# Side-chain recognition in a minibinder for translation initiation factor 2

Bacterial translation initiation factor 2 helps place the initiator tRNA on the ribosome. The portion used as the target has this sequence: MKGMLDPEYKESVIGHAEVRNTFKVSKVGTIAGCMVTSGKITRNAEARLVRDGIVVHEGKIDSLKRFKDDAKEVAQGYECGITLVSYTDVREGDVIEAYIMETVER

The site consists of β-strands and neighboring loops, where aromatic and aliphatic side chains lie among charged ones. The binder is a helical miniprotein of 92 residues, starting from this sequence: NRLRRLRRLRRLRRFLRRAGRRLIRAMENGENVDDVFEELEKEQEGNPGMPFIVTALSAHVEADPDPESLKKFVKAVEKQYRKKERKYEKNQ

Modelled complex:
């Protein structure tokens, strides 16, 4: 009866980015100007937004950019622009914690 | 230190103003704005804080390619930087 159970999922944190500035752009929303401080941020990752040690939002990355160009990933030591799906209250000093959901064997 | 952060903020604000003026001139003169963004990217590669200024300018131009709208956007972002700079100028 293997494989008939629902898969279990585990979060795997892959990186962190510190929000250094924000830009409100009409019709786009709030762009977070970030420095990647550990690991990497990938376009397909999920994001926790941490403010003063508290998770204030959890959702998907809408866009990840280097300068004007879309990026699939941005590594530690590089800056990037991030927008979050349906969330505009990103603030300087917030930390974006990127993670992926991995299936585990049962 | 405070003085290093203030000088960095002033550099970012000056770059924003210069980049904004260059983009506005390109729009008004019928130049290709994508070429201007490529110039700015090459100039500022590896320069902290500059990449996301270019990202923000690009996002605005794409959403609203009007030079007057860009002027207003640049002024709004300049005010953000100026506000941060004043924080570091208090101990004069």
């Amino acid at each position: 009866m293997k494989g008939m159970l629902d898969p279990e999922y585990k979060e795997s944190v892959i990186g962190h980015a510190e929000v250094r500035n924000t830009f409100k752009v009409s019709k786009v929303g709030t762009i977070a100007g970030c420095m990647v401080t550990s690991g990497k941020i990938t376009r397909n990752a999920e994001a926790r937004l941490v403010r003063d040690g508290i998770v204030v939002h959890e959702g998907k990355i809408d866009s990840l950019k280097r300068f004007k160009d879309d990026a699939k990933e941005v590594a530690q030591g590089y800056e990037c622009g991030i927008t979050l799906v349906s969330y505009t209250d990103v603030r300087e000093g917030d930390v974006i914690e990127a993670y992926i959901m991995e299936t585990v064997e049962r | 230190n405070r003085l290093r952060r203030l000088r960095r903020l002033r550099r970012l604000r000056r770059f924003l103003r210069r980049a904004g003026r260059r983009l506005i001139r390109a729009m008004e003169n019928g130049e290709n704005v994508d070429d201007v963004f490529e110039e700015l990217e090459k100039e500022q590669e590896g320069n902290p804080g500059m990449p996301f200024i270019v990202t923000a300018l690009s996002a605005h131009v794409e959403a609203d390619p009007d030079p007057e709208s860009l002027k207003k956007f640049v002024k709004a972002v300049e005010k953000q930087y100026r506000k941060k700079e004043r924080k570091y100028e208090k101990n004069q």

At the outset, binder helix 3 spans the target's F23 and F67, helix 2 meets F67 and K68, and helix 4 runs past N21, F23 and V25. All structures and binding effects described here come from computation, not measurement. Each variant is compared with the baseline, the best design up to that point.

## E to F at position 41

This mutation in helix 2 is computed to be unfavorable. The binder's E41 rests against target F67, close to the like charge of D69. Phenylalanine removes that charge and still touches F67, but binder T55 loses its contact with target K65, and binder Y81 its hydrogen bond to target N21. These losses elsewhere may outweigh any local benefit.

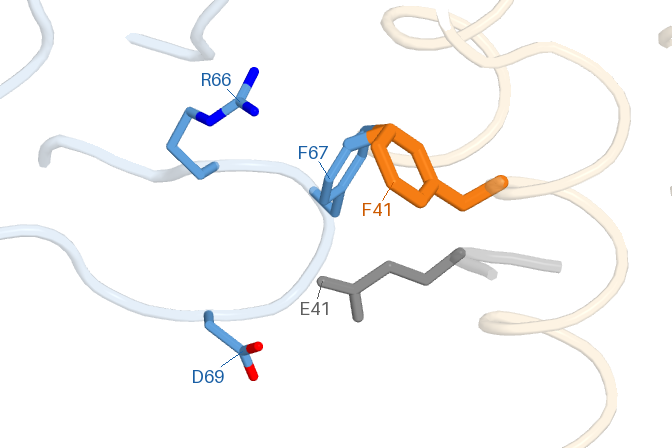
E to F at position 41, with the old side chain in gray, the new one in orange, and target R66, F67 and D69 in blue. Throughout, dashed lines are the polar contacts of just the one model drawn; the text goes by what most predictions agree on, which may be fewer bonds.

## Q to Y at position 80

The variant scores level with the baseline. In helix 4, Q80 hydrogen-bonds to target N21 and the backbone of T22. Tyrosine instead lies against N21 and F23 and bonds to E92, while binder Y81 and K84 lose their bonds to N21. The exchange appears to be an even one.

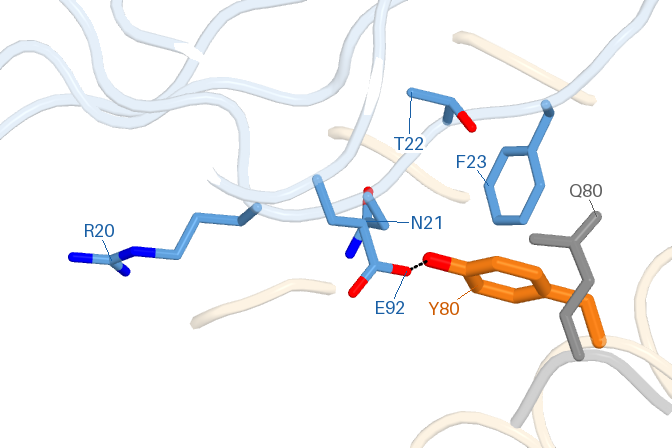
Q to Y at position 80, beside target N21, T22, F23 and E92.

## A to W at position 63

Tryptophan at the end of helix 3 is predicted to be tolerated, without benefit. Alanine only grazes target S26, K27 and V28, whereas the indole settles against S26 and K27, with a hydrogen bond to the S26 backbone. The added contacts do not explain the lack of gain.

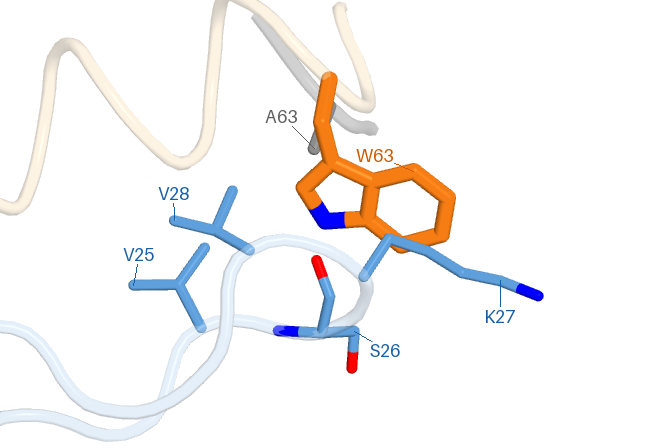
A to W at position 63, near target S26, K27 and V28.

## S to R at position 58

This variant scores far below the baseline. The small serine in helix 3 sits against target K68. With arginine, the complex cannot be modelled reliably, so the new contacts are unknown. A long, positive side chain may be hard to accommodate beside a lysine.

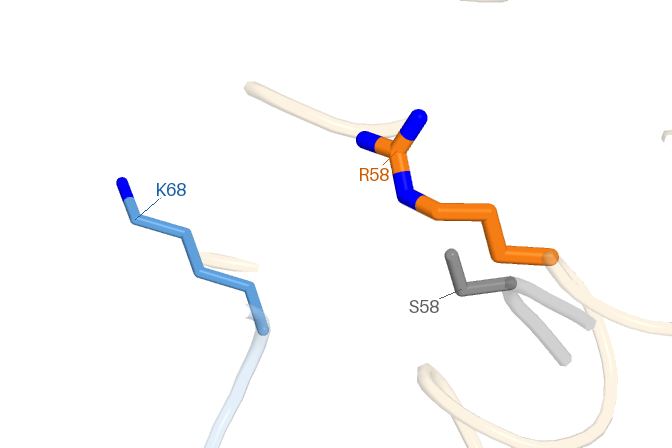
S to R at position 58, with target K68.

## Q to K at position 80

Predicted binding is essentially unchanged. Lysine gives up the glutamine's hydrogen bonds to target N21 and T22 and finds no lasting partner of its own. As with tyrosine, the result suggests that those bonds contribute little on balance.

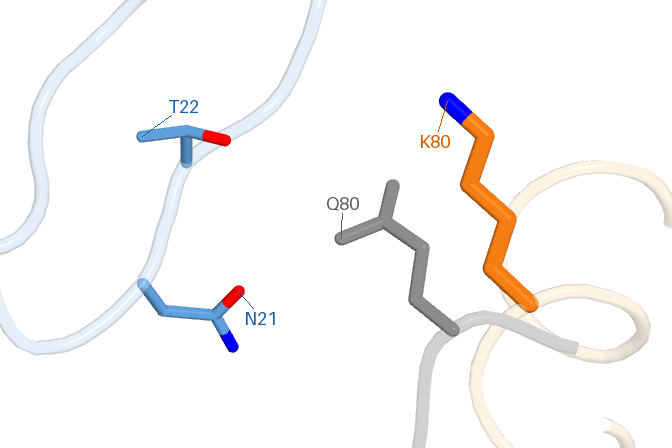
Q to K at position 80, alongside target N21 and T22.

## G to D at position 49

The aspartate variant is a poorer predicted binder. G49, in the loop before helix 3, makes a backbone hydrogen bond to target E79, while aspartate holds no consistent contact. Repulsion between the two carboxylates is a plausible cause.

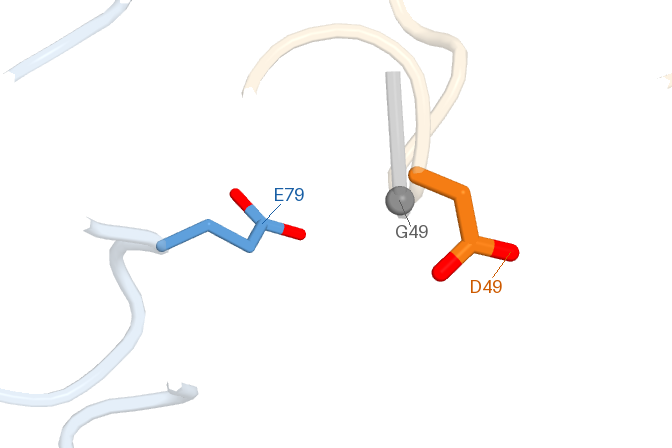
G to D at position 49, with target E79.

## S to Q at position 58

Glutamine here is predicted to be damaging. It preserves the serine's contact with target K68 and adds a hydrogen bond to K65, so the contacts alone do not account for the decline. Taken with arginine, it suggests that this helix 3 position suits a short side chain.

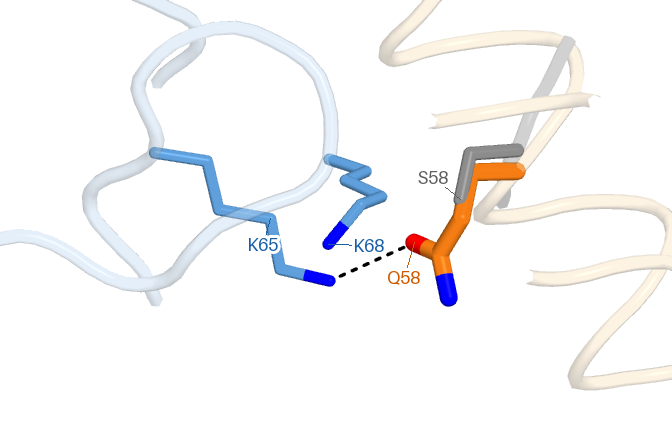
S to Q at position 58, near target K65 and K68.

## V to F at position 54

The mutation is computed to be neutral. Both side chains lean on target F67 from helix 3. Binder T55 gains a backbone-to-backbone hydrogen bond with F67, and binder K84 a bond to the backbone of target R20, yet the larger ring brings no net advantage.

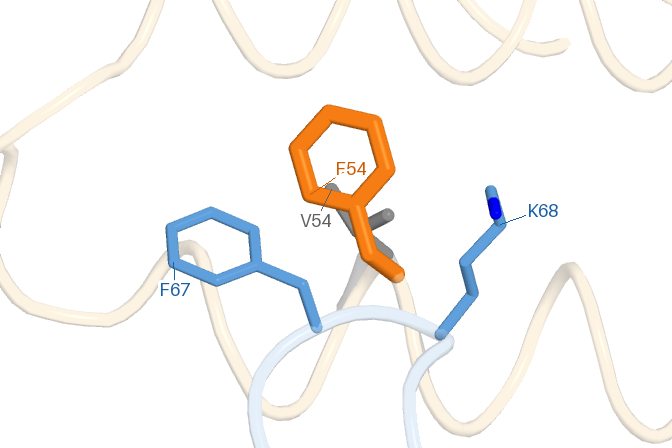
V to F at position 54, beside target F67 and K68.

## E to D at position 41

Shortening this acid leaves the score about where it was. Aspartate only brushes target F67 and K68, and binder Q44 now lies against F67. That neighbor may make up for the packing that glutamate supplied.

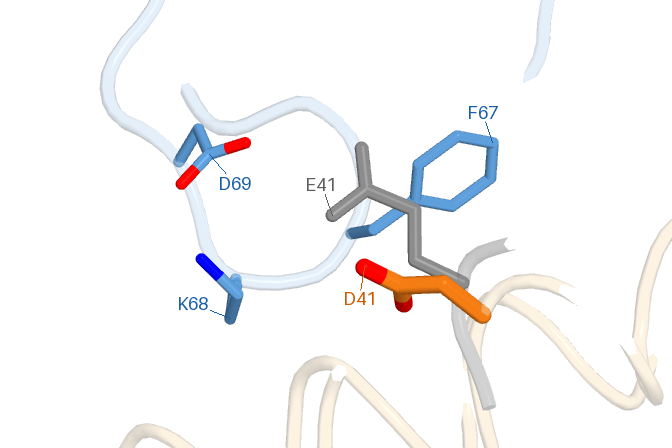
E to D at position 41, with target F67, K68 and D69.

## E to R at position 45

The charge reversal is predicted to be tolerated. From this binder loop, glutamate and arginine alike make only glancing contact with target F67, probably too little for their charge to matter.

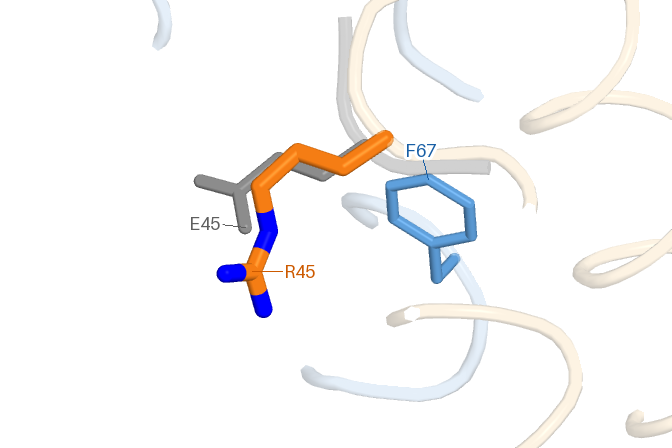
E to R at position 45, near target F67.

## E to I at position 45

Isoleucine scores neither above nor below the baseline. The glutamate's faint contact with target F67 gives way to no persistent contact at all. Acidic, basic and hydrophobic residues thus fare alike, as expected at the margin of an interface.

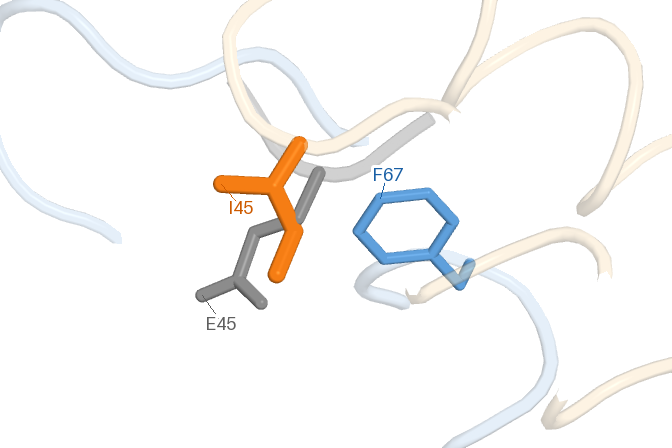
E to I at position 45, with target F67.

## V to L at position 54

This variant is predicted to bind about as well as the baseline. Leucine does not maintain the valine's contact with target F67. Since phenylalanine is also neutral, packing from this position seems to be dispensable.

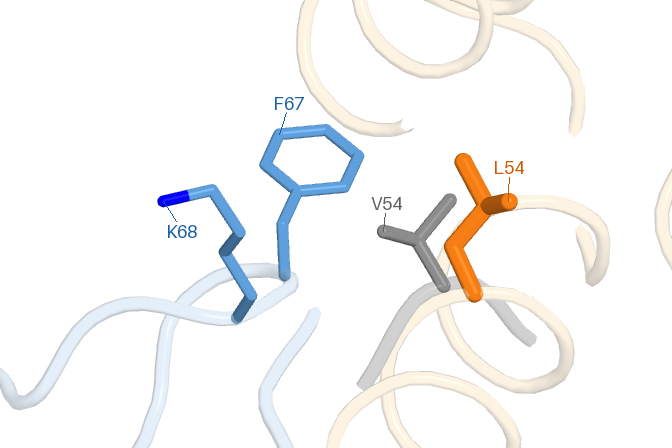
V to L at position 54, alongside target F67 and K68.

## T to W at position 55

With tryptophan here, the design is predicted to bind worse. T55, in helix 3, touches target K65 and F67 and hydrogen-bonds to the F67 backbone. The indole keeps K65 and spreads over I31, G81, I82 and T83, but relinquishes F67. Its bulk may keep the helix from seating well against that loop.

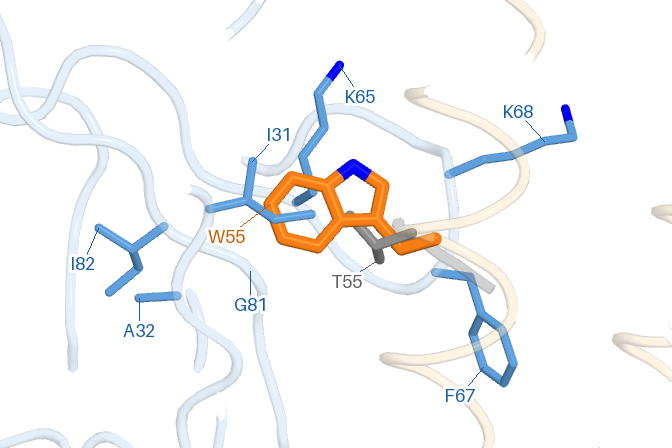
T to W at position 55, among target I31, K65, F67, G81 and I82.

## A to Y at position 59

The mutation is predicted to be advantageous. Alanine in helix 3 scarcely reaches target V25, V28 and I31. Tyrosine extends across V28, I31, S63, K65 and T83 and forms a hydrogen bond with S63.

The ring probably fills space that alanine leaves empty, and its chemistry suits a mixed surface: an aromatic face for isoleucine and the lysine's methylene chain, and a hydroxyl for polar groups. Y59 is carried forward in the new baseline.

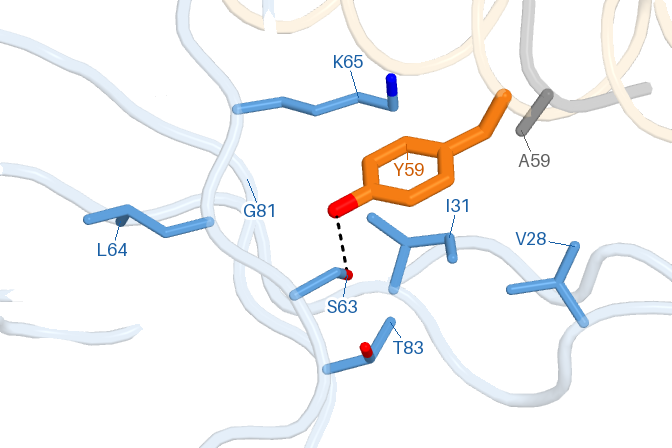
A to Y at position 59, among target V28, I31, S63, K65 and T83.

## F to L at position 52

This variant scores above the Y59 baseline. There, F52 near the start of helix 3 contacts target N21, F23, I31, A32, G33 and G81. Leucine retains F23 and G33 and trades the others for C34, E79 and C80.

Nearby, binder Q44 gains contact with target F67, binder Y59 with target G81, and binder H60 with target V25. In return, the binder's T55, Y59 and Q80 lose packing against the target's F67, V28 and F23, respectively. Target glycines leave the strand backbone exposed here, and a smaller hydrophobic side chain may let the helix settle onto it more comfortably. L52 joins Y59 in the baseline.

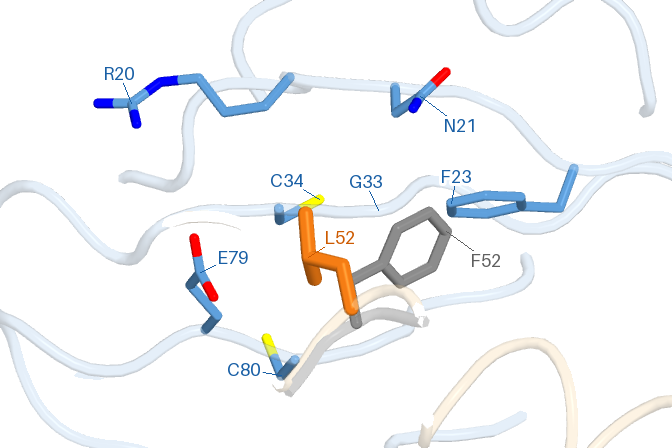
F to L at position 52, with target F23, G33, C34, E79 and C80.

## L to W at position 52

Tryptophan is computed to be strongly unfavorable. It keeps the leucine's partners except target C80, reaches R20 and N21, and bonds to the C34 backbone. However, binder Y59 loses both its packing against target G81 and a hydrogen bond to that backbone, and binder Q44 leaves target F67. The large ring seems to win its contacts at its neighbors' expense.

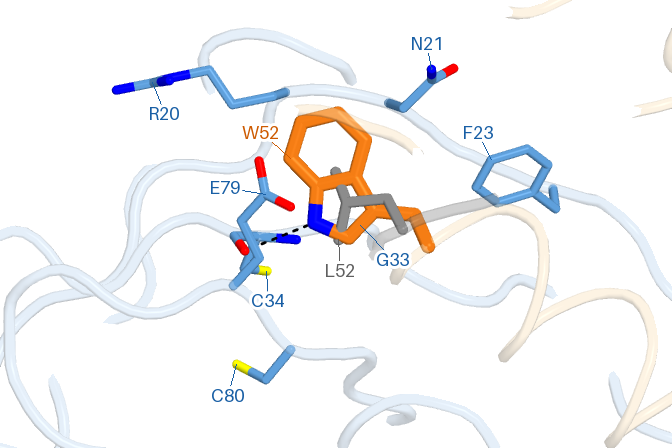
L to W at position 52, among target R20, N21, F23, C34 and E79.

## T to I at position 55

The variant scores on a par with the baseline. Threonine's contact with target K65 and hydrogen bond to the F67 backbone are replaced by packing against R66, F67, C80 and G81. Binder L52 loses target C80, and binder F73 loses target F23. Unlike tryptophan, this compact, β-branched residue stays with F67, which suggests that fit matters more than the hydroxyl.

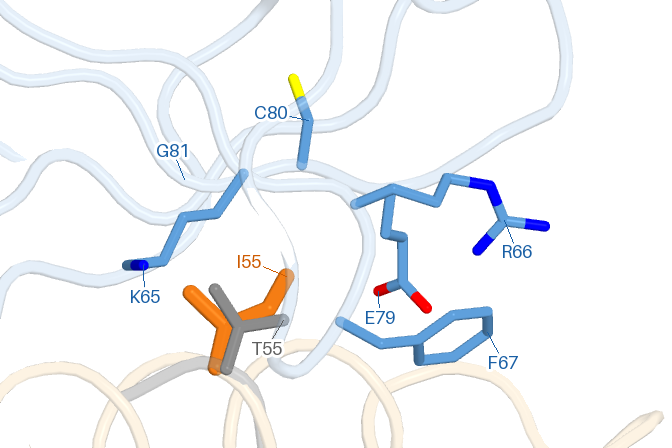
T to I at position 55, beside target K65, R66, F67, C80 and G81.

## G to N at position 49

Asparagine is predicted to be tolerated, with no gain. It keeps the backbone hydrogen bond to target E79 and adds a bond to R20. Binder T55 shifts its packing from target K65 to F67, binder Q44 loses F67, and binder Q80 loses its bond to target N21. A side chain evidently fits here, pointing to charge as the trouble with aspartate, although the two variants have different baselines.

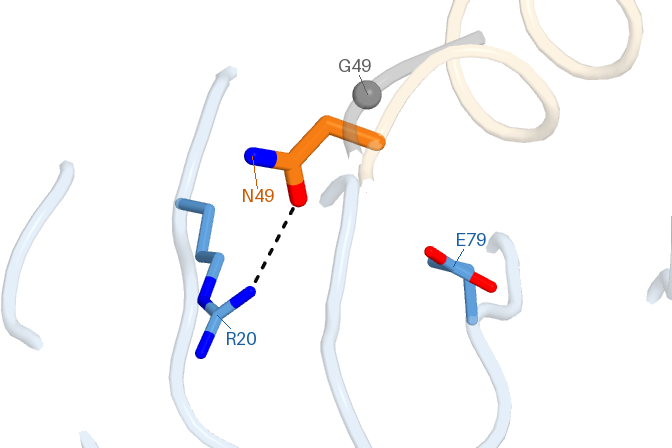
G to N at position 49, with target R20 and E79.

## M to Q at position 50

The mutation makes no appreciable difference to predicted binding. At the start of helix 3, methionine and glutamine both merely skim target E79, so the change in polarity probably has little to act on.

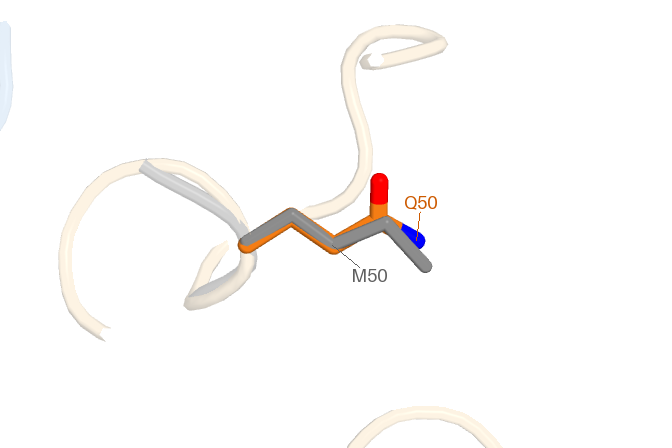
M to Q at position 50, with no target residue near enough to be drawn.

## The design with Y59 and L52

The best design carries A to Y at position 59 and F to L at position 52. It is a far better predicted binder than the start, and its interface is modelled with confidence. Its sequence is: NRLRRLRRLRRLRRFLRRAGRRLIRAMENGENVDDVFEELEKEQEGNPGMPLIVTALSYHVEADPDPESLKKFVKAVEKQYRKKERKYEKNQ

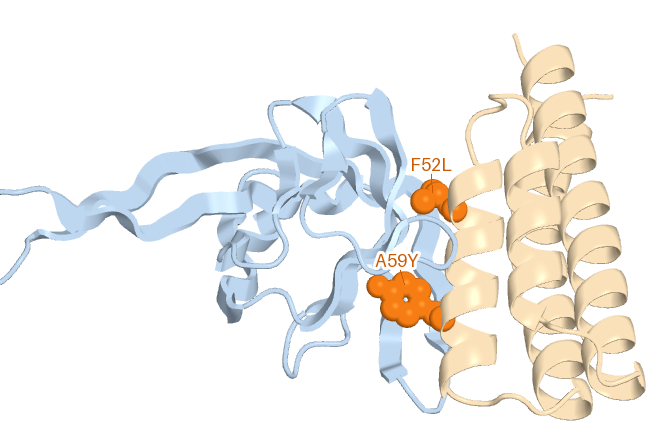
The whole final complex, with the target in pale blue, the binder in pale orange, and binder L52 and Y59 as orange spheres.

## What the target wants from a binder

The predictions favor an interface centered on helix 3, with side chains sized to the surface beneath them. Binder position 59 benefits from tyrosine, which covers target I31, K65 and T83 and hydrogen-bonds to S63 and the G81 backbone. With that tyrosine present, position 52 does best with leucine over target F23 and G33. Beside the target's F67 and K68, compact residues are preferred: threonine or isoleucine at binder position 55, and serine at 58. At position 49, glycine or neutral asparagine preserves the backbone bond to target E79.

Helices 2 and 4 supply flanking contacts, including binder F73 and V77 against target F23, though these two residues are untested. Binder positions 45, 50, 54, 63 and 80 accept the mutations tried without improving. The predictions disfavor tryptophan at 52 or 55, arginine or glutamine at 58, aspartate at 49 and phenylalanine at 41. Added bulk is computed to help only at 59, where it appears to fill a gap while leaving the rest of the helix well seated.